The target was bacterial holo-[acyl-carrier-protein] synthase.

Target sequence: MPLGIGIDIIEISRISQAVKKYGQSFLQRVFTDQEIAYCRTAKAFRYPELAVRFAAKEAYAKAVGTGINGRLGWKDIEVTNNRQGQPFLVIKKKLRRHVLLSLSHSREYAVASVYVTK

Starting minibinder sequence: SIPKGKGTLKDDTITVDVTLDGNSLTFSLTGKGNTSTTLEEKEPDDETAARLIEAIIAAVEAALKQKPSPKLKAAGEVIVKNQKKQAKQIAQ

In silico complex, binder last:
Amino acid sequence: MPLGIGIDIIEISRISQAVKKYGQSFLQRVFTDQEIAYCRTAKAFRYPELAVRFAAKEAYAKAVGTGINGRLGWKDIEVTNNRQGQPFLVIKKKLRRHVLLSLSHSREYAVASVYVTK
Amino acid sequence: SIPKGKGTLKDDTITVDVTLDGNSLTFSLTGKGNTSTTLEEKEPDDETAARLIEAIIAAVEAALKQKPSPKLKAAGEVIVKNQKKQAKQIAQ
């Protein structure tokens, strides 16, 4: 049975440090091309936005109870935004209705929560 | 049954425990790079999700009143901000 709720919090610096150390190897393993493009700036990245997307993937995996593995990979869980800028999840290239995503950050922390409702 | 949310601070770690109608959720926060863990919850309807969110917010706020470290306080505040935003989405 799916769990229905997941919450994840990560220090933004852990993401920025991973990008600085591993570069495209880390980015391309975890994020889709659209997520990378959304977070890219002229010379670097919007690290809070990368961090909330990382947290969103973790939160979704918790909500469905599977973890991120061979059947549900990092790139299978994609955050995208509608015209109003509201984030939502696309899972294995399909929009999932009744999946509620909330993204928040401060200077230091990124939080994502996922509620799968009836 | 009435939702029960408990937020405690011990050893610079906030632990949140919430139960409602046979569902349980727990997680813990530290300020030193540890990730929170969210436990199993059955697919709630909108009313149940809203009540869980209220309990989570209350639990985290109770722990925040116990004077956590500045980093842990900042982490807890972002969770409260996030859950308030989630509650607004469910209410729409």

All structures and effects described here were model predictions, and none was tested experimentally.

## Candidate 1

E41K+I53S altered the starting design, the first reference, in which binder E41 rested against target I5 and helical I53 against target Y115. With these substitutions, the binder was predicted to bind far less readily. K41 only grazed the target and S53 made no lasting contact, so lost packing at either site may have been responsible.

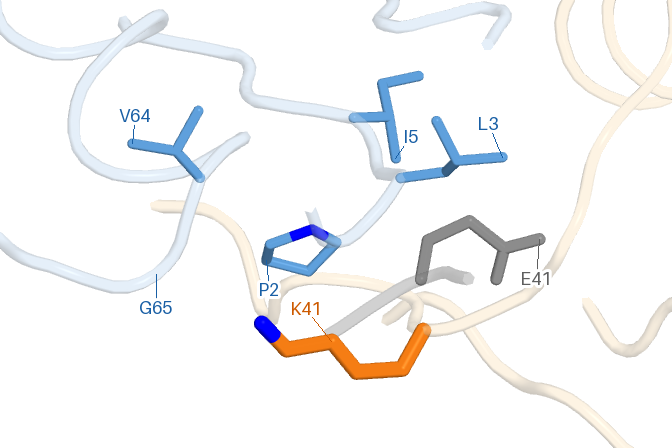
Binder E41K near target L3, I5, V64 and G65, with the old side chain gray, the new one orange and target residues blue. Throughout, dashed lines are the polar contacts of just the one model drawn; the text goes by what most predictions agree on, which may be fewer bonds.

## Candidate 2

L25I+G31D changed strand residue L25, which touched target I5, and loop residue G31, whose backbone hydrogen-bonded to target Y109. Per the model, the pair probably left recognition intact. Both contacts survived, as suited a similar hydrophobe and a backbone bond. The reference stayed.

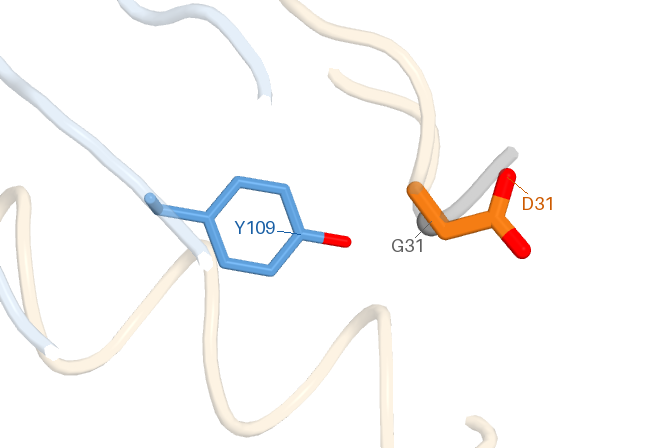
Binder G31D beside target Y109.

## Candidate 3

I53M+V78A replaced I53, against target Y115, and second-helix V78, against target S104, H105, S106 and V111. Predicted binding dropped sharply. M53 moved to target I5, while A78 barely reached its neighbours. Alanine was plausibly too small, though M53 may have shared the blame.

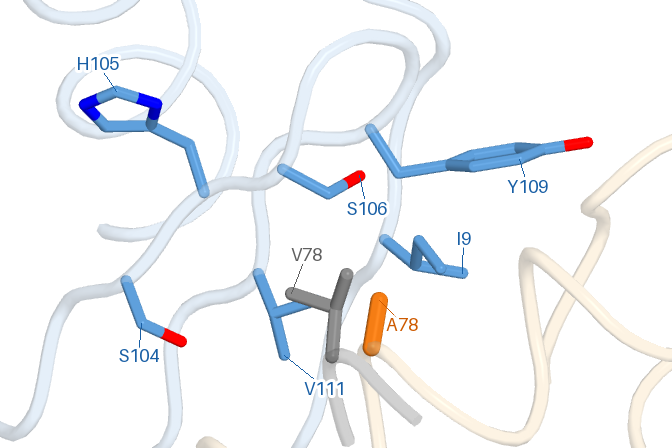
Binder V78A among target S104, H105, S106 and V111.

## Candidate 4

A74G+Q83K affected the second helix, where A74 lay against target Y109 and Q83 hydrogen-bonded to target S113 and Y115. The short version: likely much worse binding. No reliable placement emerged, leaving no contacts to interpret. Glycine could have loosened the helix, or lysine introduced a poorly accommodated charge.

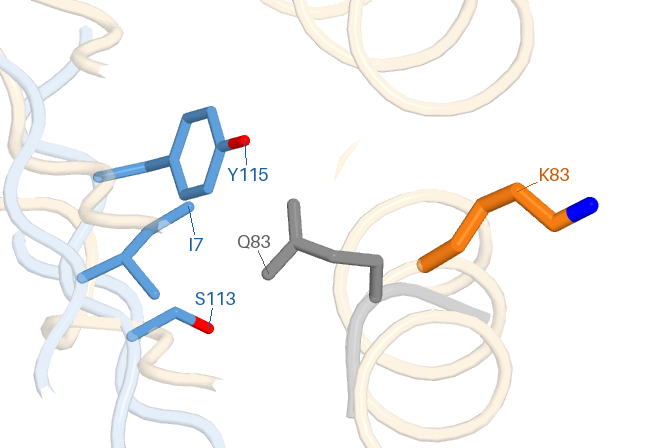
Binder Q83K, laid onto the earlier design's pose, near target I7, S113 and Y115.

## Candidate 5

E40K+A75W changed E40, which had no regular target contact, and A75, which sat against target Y109. Introduced into the binder, they gave a severely compromised predicted affinity. W75 touched target I9 and hydrogen-bonded to Y109, but binder K71 lost its backbone bond to that tyrosine. The added contacts did not explain the decline; crowding was one possibility.

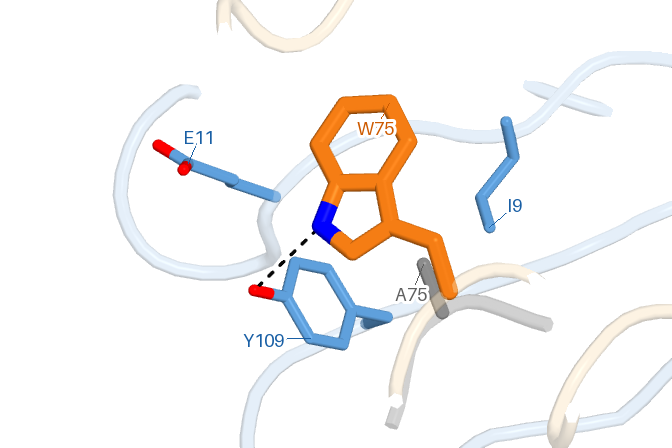
Binder A75W near target I9, E11 and Y109.

## Candidate 6

D46E+I56K+Q86R replaced D46, which brushed target T117; I56, which brushed target I5, I7 and Y115; and binder Q86, which lay against target S102 and Y115 and hydrogen-bonded to S113. Built from the reference, this variant was by far the weaker predicted binder. Its position on the target was uncertain. Placing positive charges near hydrophobic and neutral residues may have been costly.

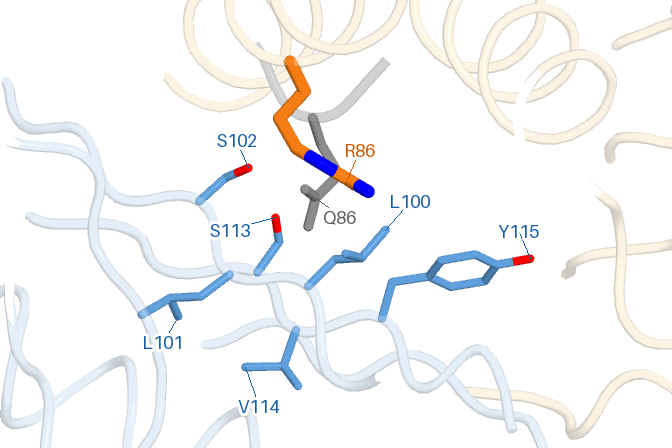
Binder Q86R near target S102, S113 and Y115.

## Candidate 7

P44D+D46A altered loop residue P44, bonded backbone to backbone with target K118, and D46, at the edge of target T117. The binder was now predicted to bind less readily. D44 touched T117 and still bonded to the K118 backbone, while A46 lost contact. Losing proline's rigidity may have mattered, but the contacts gave no clear answer.

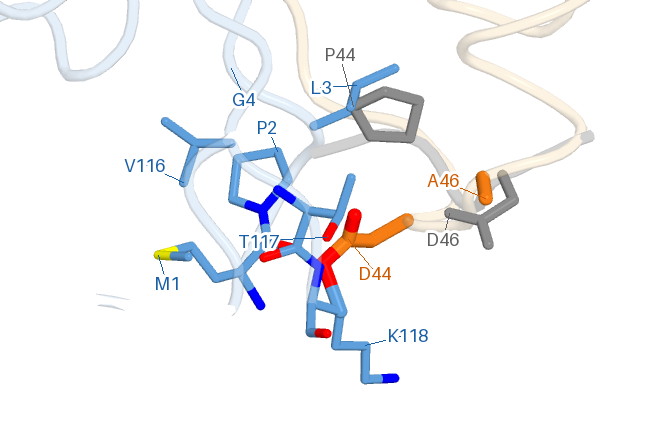
Binder P44D+D46A near target V116, T117 and K118.

## Candidate 8

T15S+E41L+N82D changed noncontacting T15, E41 beside target I5, and N82, which hydrogen-bonded to target S102, S104 and S113. Per the model, these substitutions probably impaired recognition greatly. The binder shifted and L41 made no stable contact, although D82 still bonded to the serines. A partly buried charge may have cost more than those bonds repaid.

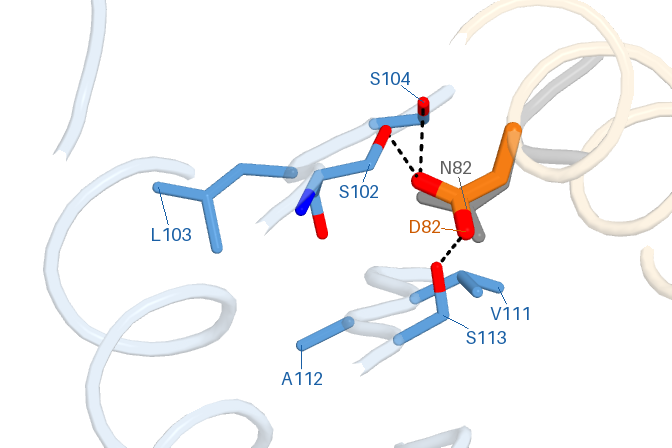
Binder N82D among target S102, S104, V111 and S113.

## Candidate 9

I56L+Q86H revisited I56, at the fringe of target I5, I7 and Y115, and binder Q86, bonded to target S113. Computed binding fell steeply. H86 retained that bond, but the binder shifted, and its K81 and N82 lost bonds to the target backbone. The rigid ring may have displaced the helix, though I56L was not tested separately.

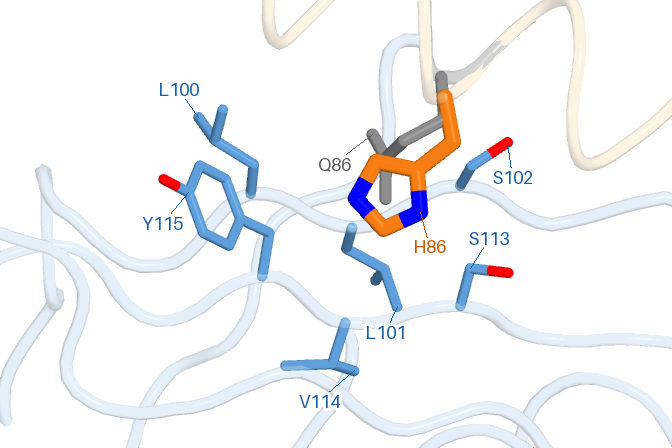
Binder Q86H near target S102, S113, V114 and Y115.

## Candidate 10

K32H+V78H+N82H replaced K32, which skimmed target E11, and V78 and N82, both against target S104 and V111. In short, the prediction was much worse binding. The model found no dependable arrangement of the complex. Histidines on successive helical turns were perhaps too bulky to lie against the target strands.

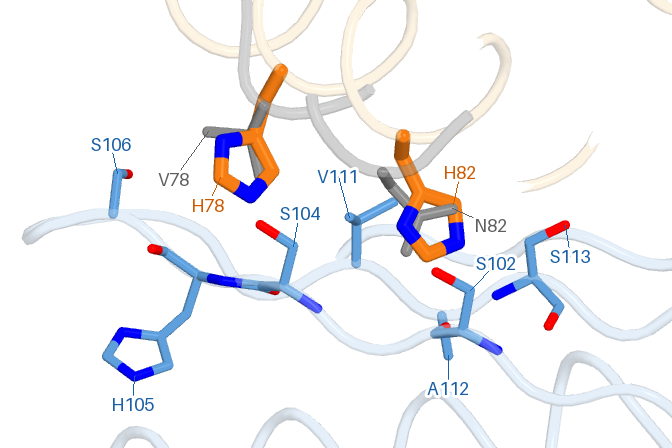
Binder V78H+N82H near target S102, S104, H105 and V111.

## Candidate 11

E40D+E41L+Q86L changed noncontacting E40, E41 against target I5, and binder Q86 against target S102, S113 and Y115. Together they left predicted affinity badly compromised. L86 still touched S102 and Y115 but could not hydrogen-bond to S113, L41 only grazed target L3, and the binder shifted. Either substitution could have contributed.

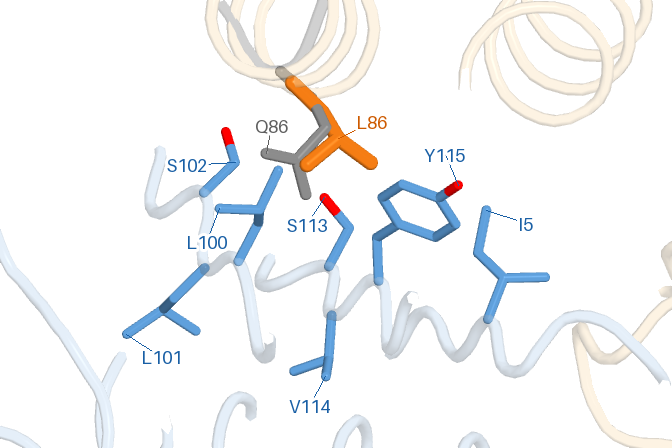
Binder Q86L near target S102, S113 and Y115.

## Candidate 12

T35V+T37I+N82V replaced strand residues T35, barely touching target D8 and I9, and T37, barely touching target K62, along with the serine-bonded N82. Against the reference, this variant was the stronger predicted binder. V35 packed against target I7, D8 and I9, and I37 against I5, G6 and I7. V82 gave up side-chain hydrogen bonds but nestled against target S102–S104 and V111–S113. Broader nonpolar packing probably helped, although no substitution could be credited alone. This became the reference.

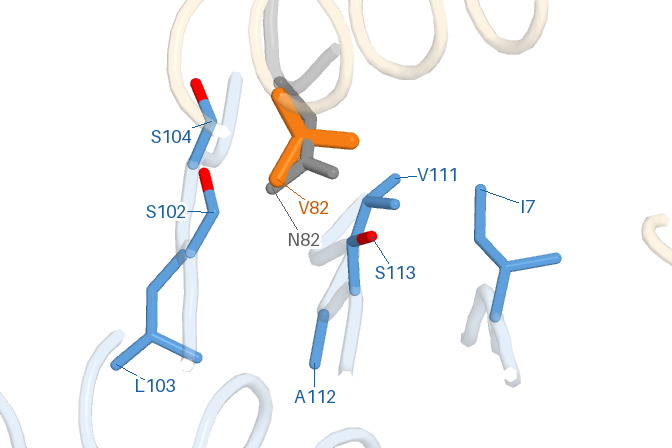
Binder N82V among target S102, L103, S104, V111, A112 and S113.

## Candidate 13

L29W+L39R+Q83M altered L29, which brushed target I9; L39, against target L3; and Q83, which touched target I7 and bonded to S113. The resulting binder was expected to bind less readily. W29 packed against I9 and M83 kept only I7, while R39 lost contact. Giving up the nonpolar contact at 39 was one plausible cause.

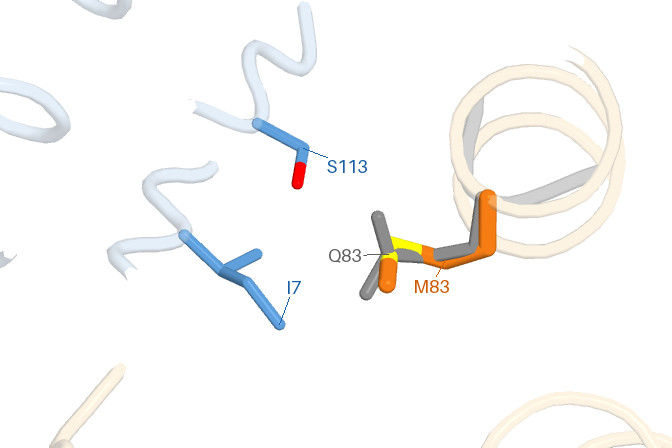
Binder Q83M near target I7 and S113.

## Candidate 14

V82T+Q83T changed V82, seated against the target strands around S104 and V111, and Q83, bonded to target S113. Per the model, recognition probably remained intact. T82, shaped like valine, kept most of the packing and hydrogen-bonded to S104, while T83 only grazed target I7. The bond from 83 to S113 therefore seemed dispensable here. The reference stayed.

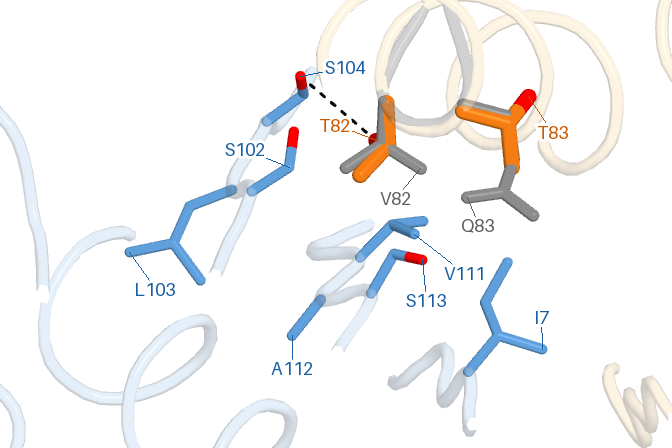
Binder V82T+Q83T near target I7, S104, V111 and S113.

## Candidate 15

D46H+A63V changed the first helix, where D46 now hydrogen-bonded to target Y115 and the K118 backbone and touched T117, while A63 made no regular target contact. Predicted binding rose. H46 kept the Y115 bond and packing against Y115 and T117, V63 remained off the interface, and binder I79 regained target I9. The contacts did not settle the cause; a better-fitting ring or firmer packing within the binder was possible. This became the reference.

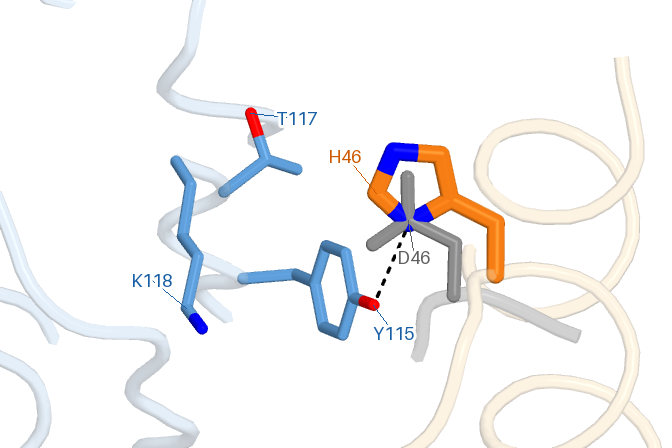
Binder D46H near target Y115, T117 and K118.

## Candidate 16

E43R+I79S replaced loop residue E43, salt-bridged to target K118, and helical I79, against target I7, I9 and V111. The short version: likely worse binding. R43 lost the salt bridge and touched target P2, while S79 barely reached I9 and V111. Charge reversal and reduced hydrophobic packing could both have contributed, and the reference stayed.

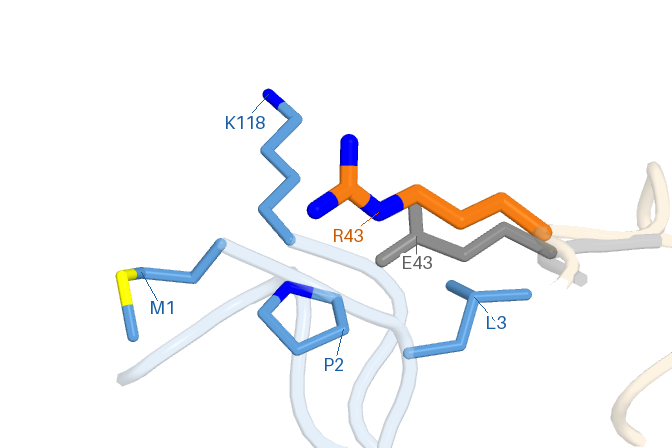
Binder E43R near target P2, L3 and K118.

## Final design

Candidate 15 was the best overall, carrying T35V+T37I+D46H+A63V+N82V. It had better predicted binding than the start and a confidently modelled interface.

Final sequence: SIPKGKGTLKDDTITVDVTLDGNSLTFSLTGKGNVSITLEEKEPDHETAARLIEAIIAAVEAVLKQKPSPKLKAAGEVIVKVQKKQAKQIAQ

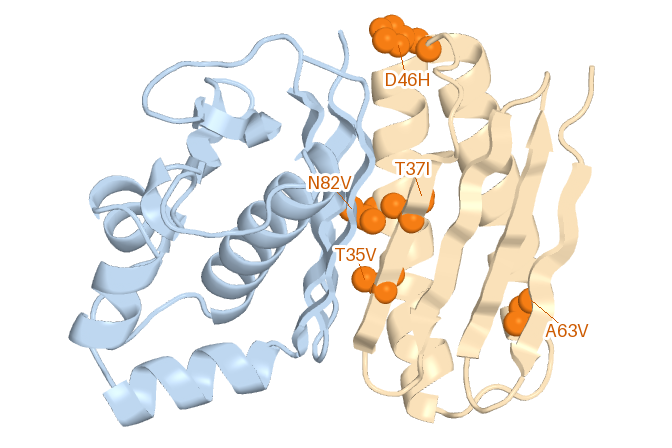
The final complex, with the target pale blue, the binder pale orange and side chains that differ from the start as orange spheres.

## What the predictions favored

The predictions favored close, uncharged packing against the target's strands, though substitutions always came in groups, leaving individual preferences uncertain. Branched hydrophobes at binder 35 and 37 covered target I5–I9. Along the second helix, alanines at 74 and 75 suited target Y109, V78 and I79 flanked target V111, and compact valine or threonine at 82 fitted beside target S104.

Polar contacts completed the modelled interface. Binder Q86 bonded to target S102 and S113, K85 and Q89 to the target backbone, H46 to target Y115, and E43 paired with target K118. Position 83 tolerated threonine alongside T82.

The predictions argued against shrinking binder 78 or 79, adding bulky rings at 75, 78 or 82, placing charges at 39, 82, 83 or 86, and reversing the charge at 43. Every candidate that replaced binder E41, I53 or Q86 was also predicted to bind far more weakly.